Engineer: The problem here is how to cover exposed aromatic side chains while also satisfying the charged groups and loop backbone beside them. The target is a restriction endonuclease type II-like domain-containing protein from Selenomonas, and the binder is an 84-residue helical minibinder.

Target sequence: MNNIETMFYNAWIERGEEEKKRGIRPTRIRPQVPCGGYIIDFVVDYRFQIDTIKVAIEIDGHESHKTKAQRFNDYARERFLMAKRMLVIRFAASEVFVDAAACVNEVWQILYGLDYSFYAYGGKKFDEGIQFEQDWSSGRIRRSPYEPSAVELTE

Starting binder: NEEEREKLIEIIAKLLIEAMNGSEEARETVLEILRELKLKGEAAFIIFALIFKKLRERLGNEEDAFFAFRVLIDLVYEVKEEEQ

This is the structural model for those sequences.
């Protein structure tokens, strides 16, 4: 792992202490995971309901000056991971360098949003949105990342 | 029946809150209940949704409700691991 990836990893482990305090086994993160000829920066095995989903987290160091071939490979890689039923979340290395804990919080906001949208109030008849305020500098207050649509939840 | 289901959801939600706050006894009680329920498929999703709703109602704080829900999910996975 490079220095930026180590910053993200350490922030994830630190959040795992919050899970431990509440009697939850920390949510596992695996660095440098081989998959189909690719090496994924991190895979999180998220306990989603009764099935585990895999979250591929990619930290990208060369965002602004990628060649055409590099973009092709990045897009093909992303489609491959999605075909493996992975949720793909990508951060710029600069985002992680500036605030790794905020990046980790954002992953958890996305995962919370999946659980909330699927489970809240029976999943199909949610009439009341959850209101969050998010303090971007601290990550302690969340806005609602997801409000279920009736079409998406009735199926 | 629906009355029995509602009572069970109330009991589980209360115990999850106690477990989240450090009660090993509450945690172990939920684990025992889950072993007996053997939740699978659509029934699991419905029960989880009702528990999460109850946790939100009791706690009035979305982050605490989410963590209490994650205690439940962690215990569900413990039961699954025992069956393997």
């Amino acid at each position: 792992m490079n220095n930026i990836e180590t910053m993200f990893y350490n922030a994830w482990i630190e959040r795992g202490e919050e899970e431990k305090k509440r009697g939850i086994r920390p949510t596992r993160i695996r660095p440098q995971v081989p998959c189909g000829g690719y090496i994924i920066d991190f895979v999180v095995d998220y306990r989603f309901q009764i099935d585990t989903i895999k979250v591929a987290i990619e930290i990208d160091g060369h965002e602004s000056h990628k060649t055409k071939a590099q973009r092709f490979n990045d897009y093909a890689r992303e489609r491959f991971l999605m075909a493996k039923r992975m949720l793909v979340i990508r951060f710029a290395a600069s985002e992680v360098f500036v605030d790794a804990a905020a990046c980790v919080n954002e992953v958890w906001q996305i995962l919370y949003g999946l659980d909330y949208s699927f489970y809240a109030y029976g999943g199909k008849k949610f009439d009341e949105g959850i209101q969050f305020e998010q303090d971007w500098s601290s990550g302690r207050i969340r806005r609602s990342p997801y409000e279920p649509s009736a079409v998406e939840l009735t199926e | 029946n629906e009355e029995e289901r509602e009572k069970l959801i109330e009991i589980i939600a209360k115990l999850l809150i106690e477990a989240m706050n450090g009660s090993e006894e509450a945690r172990e009680t939920v684990l025992e209940i889950l072993r007996e329920l053997k939740l699978k498929g659509e029934a699991a999703f419905i029960i989880f949704a009702l528990i999460f709703k109850k946790l939100r109602e009791r706690l009035g704080n979305e982050e605490d409700a989410f963590f209490a829900f994650r205690v439940l999910i962690d215990l569900v996975y413990e039961v699954k691991e025992e069956e393997q």

Analyst: Every structure and binding outcome here is a prediction, with no measurement behind it. Swapped residues are always the binder's, and the partners they touch are the target's. Each step is compared with the working design, the best so far.

Engineer: Consider Ala44Glu with Arg70Trp. Ala44, in helix 3, grazes Ile50. Arg70, in helix 4, hydrogen-bonds to Tyr46 and the Arg47 backbone and pairs with Asp115. Does predicted binding rise, fall or hold?

Analyst: It falls sharply, and no reliable pose emerges. Tryptophan may be too bulky for that polar spot, or glutamate may be unwelcome beside Ile50. We keep the starting design.

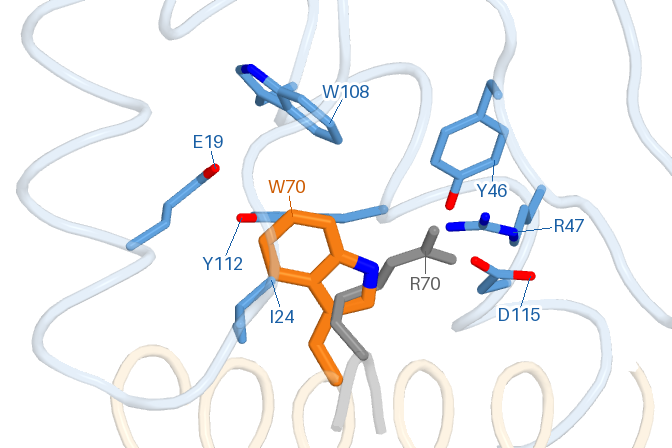
Arg70Trp near target Tyr46, Arg47 and Asp115, with the old side chain gray, the new one orange and target residues blue. These views use one predicted model apiece and draw its polar contacts as dashes; the description keeps to bonds found in a majority of the models.

Engineer: Would Ile47Leu, Glu62Thr and Phe67Tyr hurt the modelled grip? Ile47 has no regular partner, while in helix 4 Glu62 hydrogen-bonds to Tyr112 and Phe67 rests on Arg22.

Analyst: No, it should hold about steady. Leu47 and Thr62 make no lasting contact, while Tyr67 keeps Arg22 and hydrogen-bonds to Arg15. One bond may simply offset the other, and nothing carries forward.

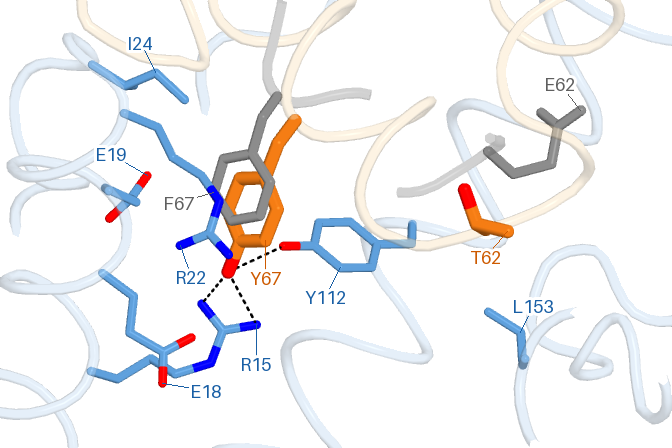
Phe67Tyr and Glu62Thr with target Arg15, Arg22 and Tyr112.

Engineer: Tell me whether Lys53Phe with Tyr77His improves predicted affinity. Lys53, in helix 3, has no steady partner. Tyr77, in helix 4, lies against Arg47 and Ile50 and hydrogen-bonds to Asp51 and Thr52.

Analyst: Yes, predicted affinity improves, and both swaps enter the working design. Phe53 covers Tyr119 and Ala120, plausibly burying more nonpolar surface. The smaller His77 sits against Arg47 and Asp51 and bonds to the backbone of Gln49 and Asp51. Either could be responsible.

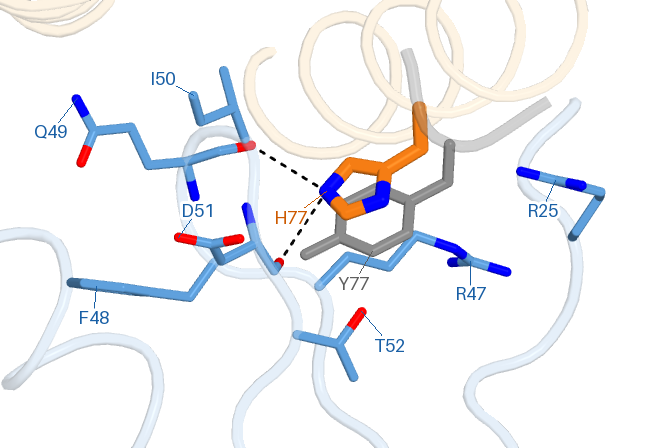
Tyr77His beside target Arg47, Gln49, Asp51 and Thr52.

Engineer: If we make Phe67Trp, Phe69His and Arg70Asn, all in helix 4, do we lose predicted affinity? Phe67 touches Glu18, Glu19 and Arg22, Phe69 touches Tyr119, and Arg70 still holds Tyr46, Arg47 and Asp115.

Analyst: No, the prediction is a gain, so all three stay. Trp67 extends its reach to Arg15 and Ile24, probably because a broad ring lies well across long side chains. His69 keeps its packing on Tyr119 and adds a hydrogen bond. Asn70 trades the arginine's contacts for a bond to Tyr112, so that salt bridge is dispensable in this combination.

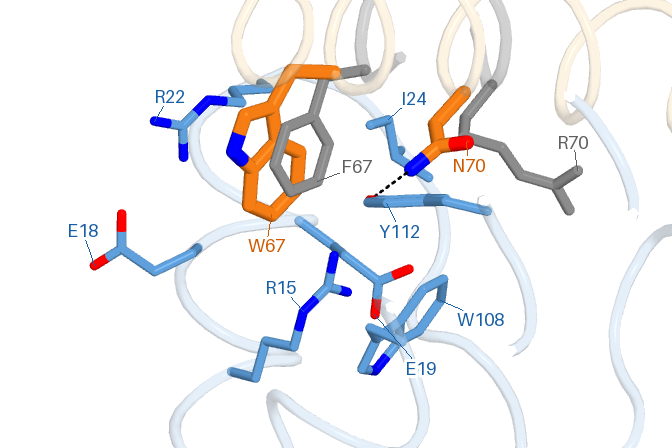
Phe67Trp and Arg70Asn with target Arg15, Arg22, Ile24 and Tyr112.

Engineer: Consider Phe45Lys, Glu62Trp and Trp67Asp. Phe45, in helix 3, contacts Gln49, Phe118, Tyr119 and Gly122. Glu62 now just brushes Tyr116, and Trp67 spans its patch around Arg22. Which way does predicted binding move?

Analyst: Down, so the swaps are dropped. Lys45 retains only Phe118, Trp62 leans on Tyr116, and Asp67 forms a salt bridge with Arg22. That ion pair probably cannot replace the indole's coverage, though the other swaps may contribute.

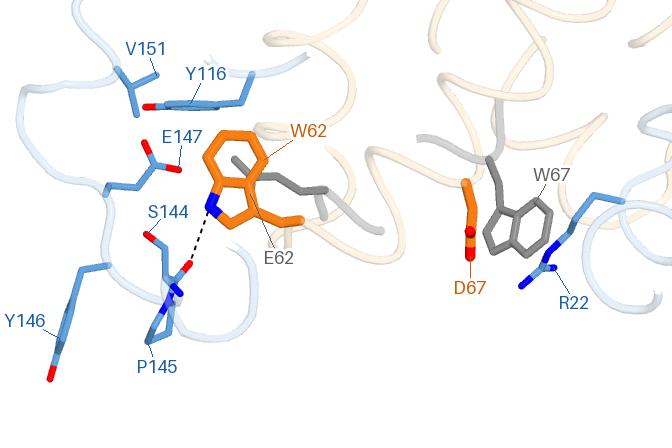
Trp67Asp and Glu62Trp with target Arg22 and Tyr116.

Engineer: Would Arg27His, Phe48Gln and Leu50Ile weaken the modelled grip? Arg27, in helix 2, bonds to the Gly23 backbone. The binder's Phe48 touches Gln49, Ile50 and Tyr119, while its Leu50 has no consistent contact.

Analyst: No, binding should stay much the same, and the working design stands. His27 keeps the backbone bond, Gln48 still meets Gln49 and Tyr119, and position 50 stays out of contact. Preserving most contacts seems to suffice.

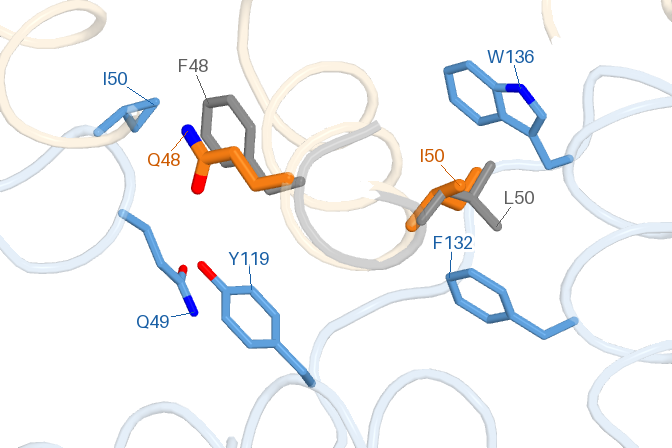
Phe48Gln and Leu50Ile near target Gln49, Ile50 and Tyr119, with the old binder overlaid on the new pose.

Engineer: Does Phe53Gly with His77Pro improve predicted affinity? Phe53 covers Tyr116, Tyr119 and Ala120, and His77 bonds to the backbone of Gln49 and Asp51.

Analyst: No, predicted affinity drops steeply, with no trustworthy pose, and we discard both. Two contacting rings disappear, and glycine and proline both tend to destabilize helices, so the fold may suffer too.

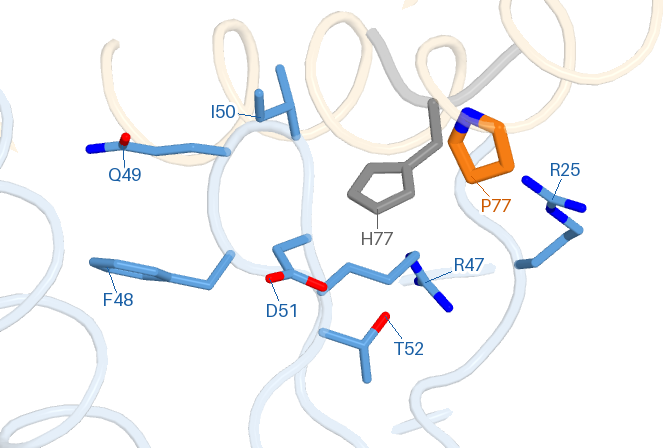
His77Pro beside target Arg47, Gln49 and Asp51.

Engineer: If we make Met20Thr and Phe52Lys, does computed affinity fall? Met20, in helix 1, rests on Arg22, and Phe52, in helix 3, on Tyr116 and Tyr119.

Analyst: Yes, it falls a long way, and neither is kept. Both new residues reach the same partners, but the binder's Asn70 loses its bond to Tyr112. A charged amine may be a poor substitute for a ring against those tyrosines, although Thr20 could share the blame.

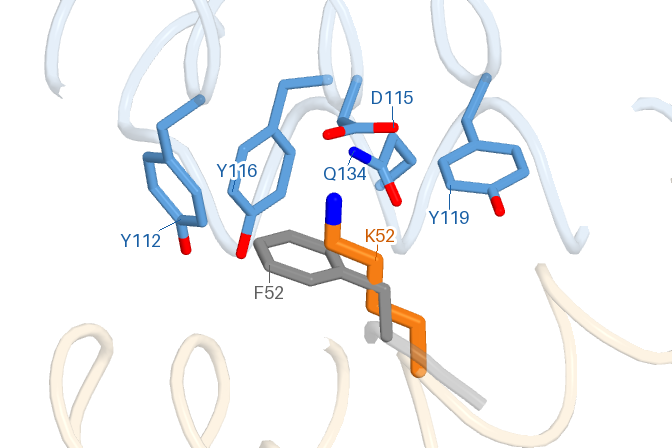
Phe52Lys with target Tyr116 and Tyr119.

Engineer: Consider Ala19Trp and Ile46Trp. Ala19, in helix 1, skims Arg22, and Ile46, in helix 3, skims Phe126. Is predicted binding raised, lowered or preserved?

Analyst: Lowered greatly, so we leave both out. Trp19 reaches Gly23 and Trp46 reaches Gly122 and Phe126, while the binder's Met20 loses Arg22. The added contacts don't explain the loss, but such large rings might disturb the binder's own packing.

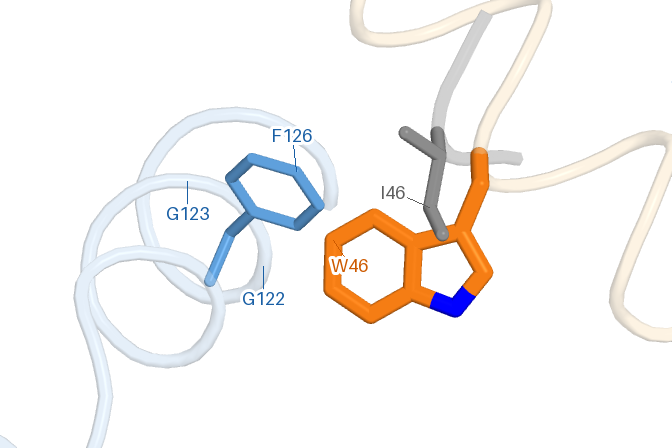
Ile46Trp near target Gly122 and Phe126.

Engineer: Would Phe45Asp with Glu62Ile hurt the predicted grip? Phe45 still lies across Gln49, Phe118, Tyr119 and Gly122, and Glu62 hardly reaches Tyr116.

Analyst: No, it should hold roughly level, leaving the working design unchanged. Asp45 retains only Phe118, while Ile62 settles against Tyr116. Either the ring at 45 matters less than its contacts suggest, or the isoleucine compensates.

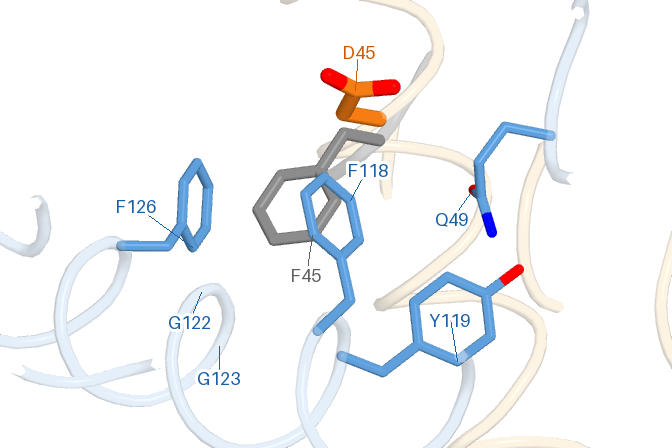
Phe45Asp with target Gln49, Phe118, Tyr119 and Gly122.

Engineer: Tell me whether Met20Tyr, Phe48Ile and His77Tyr improve computed affinity. Met20 touches Arg22, the binder's Phe48 touches Gln49, Ile50 and Tyr119, and His77 holds the Gln49 and Asp51 backbone.

Analyst: No, computed affinity drops heavily, and the set is rejected. Tyr20 keeps Arg22, but Ile48 keeps only Tyr119. Tyr77 bonds to Asp51 and Thr52 without the Gln49 bond, and the binder's Lys80 loses its salt bridge to Asp51. That suggests histidine fits this loop better, without isolating it.

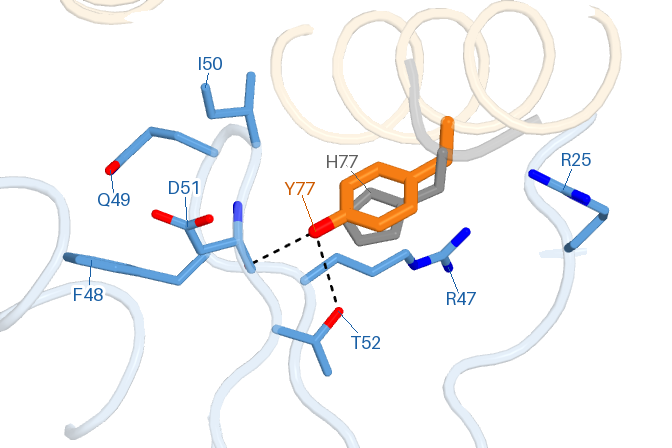
His77Tyr beside target Gln49, Ile50, Asp51 and Thr52.

Engineer: If we make Ala19Asp and Val71Ile, do we lose predicted affinity? Ala19 is barely in reach of Arg22, and Val71, in helix 4, sits on Ile24.

Analyst: Yes, it falls, and we keep neither. Asp19 makes no steady contact despite the nearby arginine, and Ile71 still sits on Ile24. The binder's Met20 loses Arg22, as it did with Trp19, so enlarging position 19 may unsettle this corner.

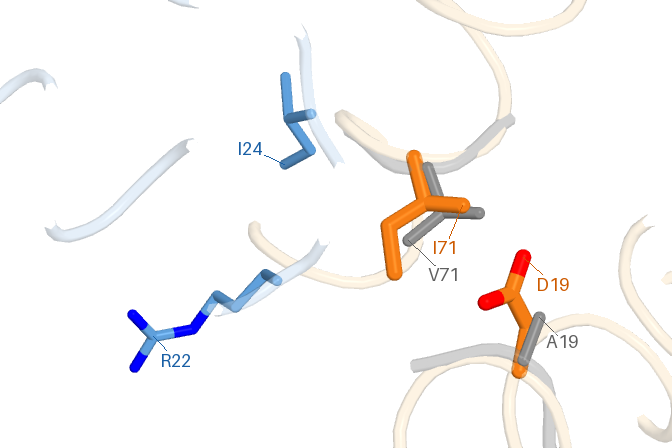
Val71Ile and Ala19Asp near target Arg22 and Ile24, with the old binder overlaid on the new pose.

Engineer: Consider Met20Gln, Glu62His and His77Gly. Met20 lies on Arg22, Glu62 brushes Tyr116, and His77 engages Arg47, Gln49 and Asp51. What happens to predicted binding?

Analyst: It is much lower, so nothing changes. Gln20 keeps Arg22, and His62 meets Tyr116 and bonds to Glu147, but Gly77 merely grazes Arg25. Losing the histidine's packing and backbone bonds is the likeliest cause.

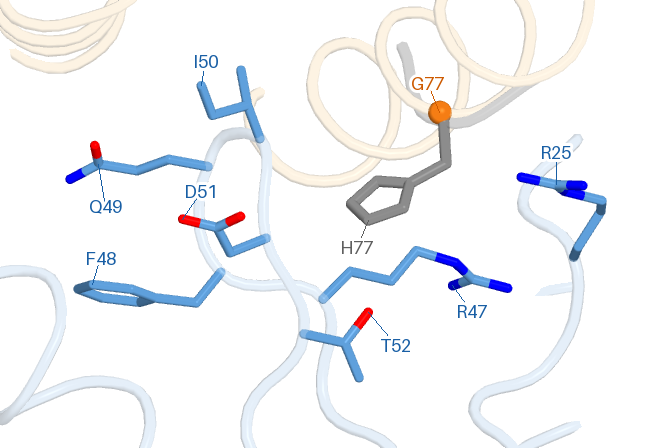
His77Gly near target Arg25, Arg47, Gln49 and Asp51.

Engineer: Would Met20Ser, Ala49Arg and Glu62Ile hurt the modelled grip? Met20 contacts Arg22, Ala49 in helix 3 contacts Tyr119, and Glu62 only skims Tyr116.

Analyst: No, it should improve, and all three join the working design. Ser20 nearly lets go of Arg22, so that packing looks expendable. Arg49 lies along Tyr119 and bonds to its backbone, while Ile62 gives Tyr116 a nonpolar partner. The binder's Asn70 also gains contact with Ile24. Better coverage of the tyrosines may explain it, but no swap is tested alone.

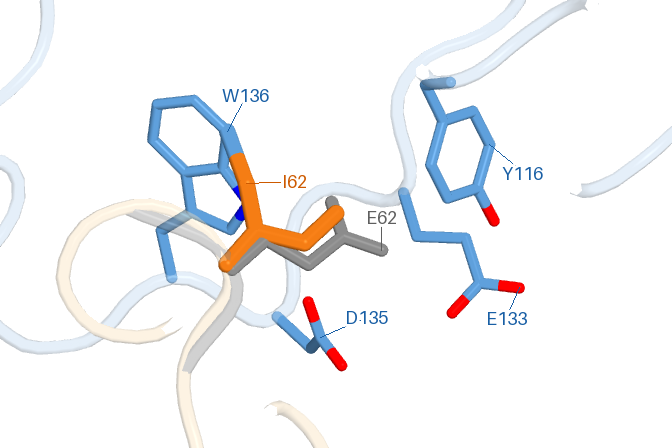
Glu62Ile beside target Tyr116, with the old binder overlaid on the new pose.

Engineer: Does Glu63Ile with Phe66Lys improve predicted affinity? In helix 4, Glu63 touches Ile141, and Phe66 covers Tyr112, Asp115 and Tyr116.

Analyst: No, predicted affinity drops, so both are set aside. Ile63 meets Trp136, and Lys66 touches Tyr112 and Trp136 and pairs with Asp115. However, the binder's Phe45, Phe48 and Phe53 all lose Tyr119, which probably outweighs the new salt bridge.

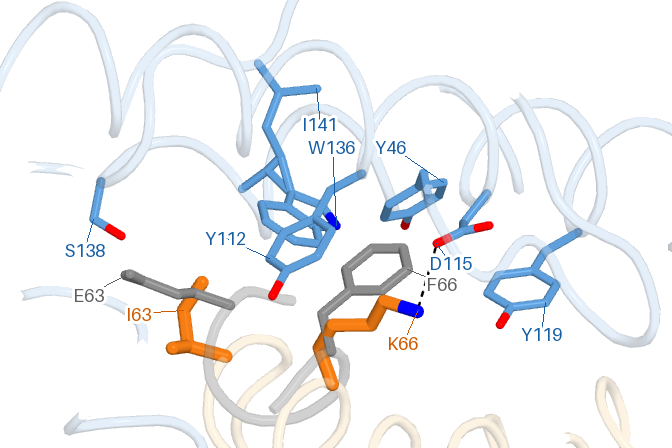
Phe66Lys and Glu63Ile with target Tyr112, Asp115, Trp136 and Ile141.

Engineer: If we make Arg27Leu and Phe66Met, do we give up computed affinity? Arg27 touches Gly23 and bonds to its backbone, and Phe66 lies on Tyr112, Asp115 and Tyr116.

Analyst: No, it is about the same, so the working design stands. Leu27 touches Gly23 without the bond, and Met66 keeps Tyr112 and Asp115, though the binder's Asn70 loses Ile24 and Tyr112. A flexible nonpolar chain seems an adequate stand-in at 66.

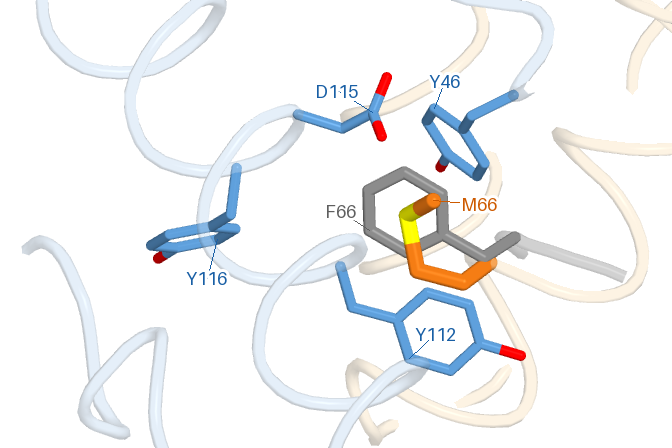
Phe66Met with target Tyr112, Asp115 and Tyr116.

Engineer: Consider Arg27Val, Asp74Asn and Glu81Gly. Arg27 holds Gly23. In helix 4, Asp74 pairs with Arg25 and Arg47 and bonds to the Arg25 backbone, and Glu81 also pairs with Arg25. Does predicted binding rise, fall or hold?

Analyst: It falls, and the swaps are dropped. Val27 and Gly81 lose contact. Asn74 bonds to the Gly23 and Arg25 backbone but cannot form salt bridges. Removing both acids probably leaves those arginines poorly compensated.

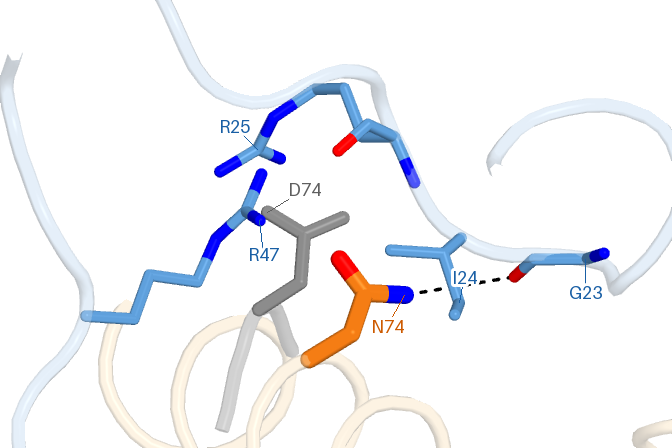
Asp74Asn with target Gly23, Arg25 and Arg47.

Engineer: Would Arg49Ile, Arg56Met and Asp74Glu weaken the modelled grip? Arg49 holds Tyr119, Arg56 in helix 3 skims Tyr116 and Asp135, and Asp74 bridges Arg25 and Arg47.

Analyst: Yes, binding should weaken, so none is adopted. Ile49 leaves Tyr119 for Gly122, and Met56 meets Phe132. Glu74 keeps both salt bridges but loses the Arg25 backbone bond. Length may matter as well as charge at 74, or the cost may lie at 49.

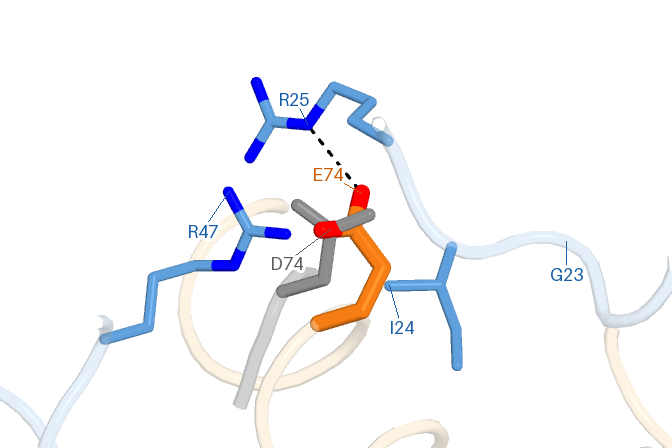
Asp74Glu with target Ile24, Arg25 and Arg47.

Engineer: Tell me whether Arg49Ile, Arg56Asn and Glu63Tyr improve predicted affinity. Arg49 bonds to the Tyr119 backbone, Arg56 brushes Tyr116 and Asp135, and Glu63 touches Ile141.

Analyst: No, predicted affinity drops, and we keep the working design. Ile49 touches Tyr119 and Gly122 but cannot make the hydrogen bond, Asn56 has no steady partner, and Tyr63 bonds to Gln109. Both Ile49 variants fare worse, which hints that the bond matters, though both also replace Arg56.

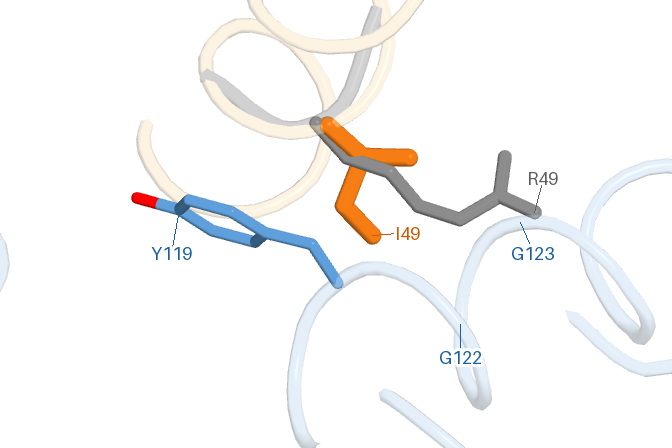
Arg49Ile near target Tyr119 and Gly122, with the old binder overlaid on the new pose.

Engineer: Which design is best overall?

Analyst: The one carrying Met20Ser, Ala49Arg, Lys53Phe, Glu62Ile, Phe67Trp, Phe69His, Arg70Asn and Tyr77His. It is predicted to bind far better than the start, with a confidently modelled interface.

Its sequence: NEEEREKLIEIIAKLLIEASNGSEEARETVLEILRELKLKGEAAFIIFRLIFFKLRERLGNIEDAFWAHNVLIDLVHEVKEEEQ

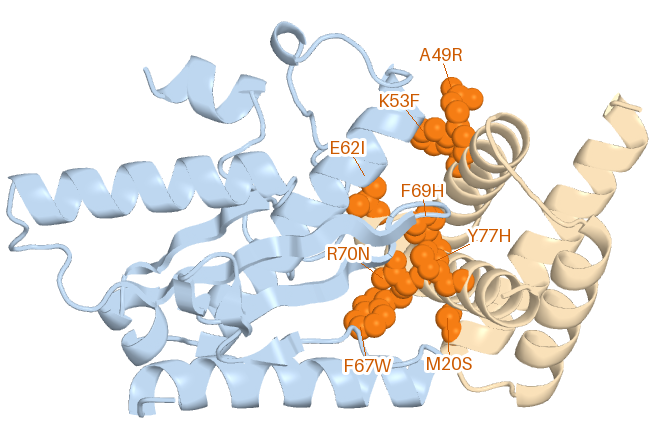
The whole final complex, with the target pale blue, the binder pale orange and side chains that differ from the start as orange spheres.

Engineer: So what does this target want from a binder?

Analyst: The predictions favor nonpolar cover for the target's Tyr112, Tyr116 and Tyr119, supplied by the binder's Phe52, Phe53, Ile62 and Phe66, with methionine tolerated at 66. Around that cover they favor hydrogen-bonding side chains at binder positions 49, 69 and 70, here arginine, histidine and asparagine. Positions 27, 45 and 48 look more forgiving.

They also favor a broad ring at binder position 67 over the target's Arg22 and Ile24, acids at 74 and 81 facing its arginines, and histidine at 77 against the backbone of Gln49 and Asp51. Since swaps always come in groups, each preference is an inference. The predictions argue against lysine at 52 or 66, added bulk at 19 or 46, tryptophan at 70, glycine or proline at the helical contacts, and trading broad packing for a lone salt bridge.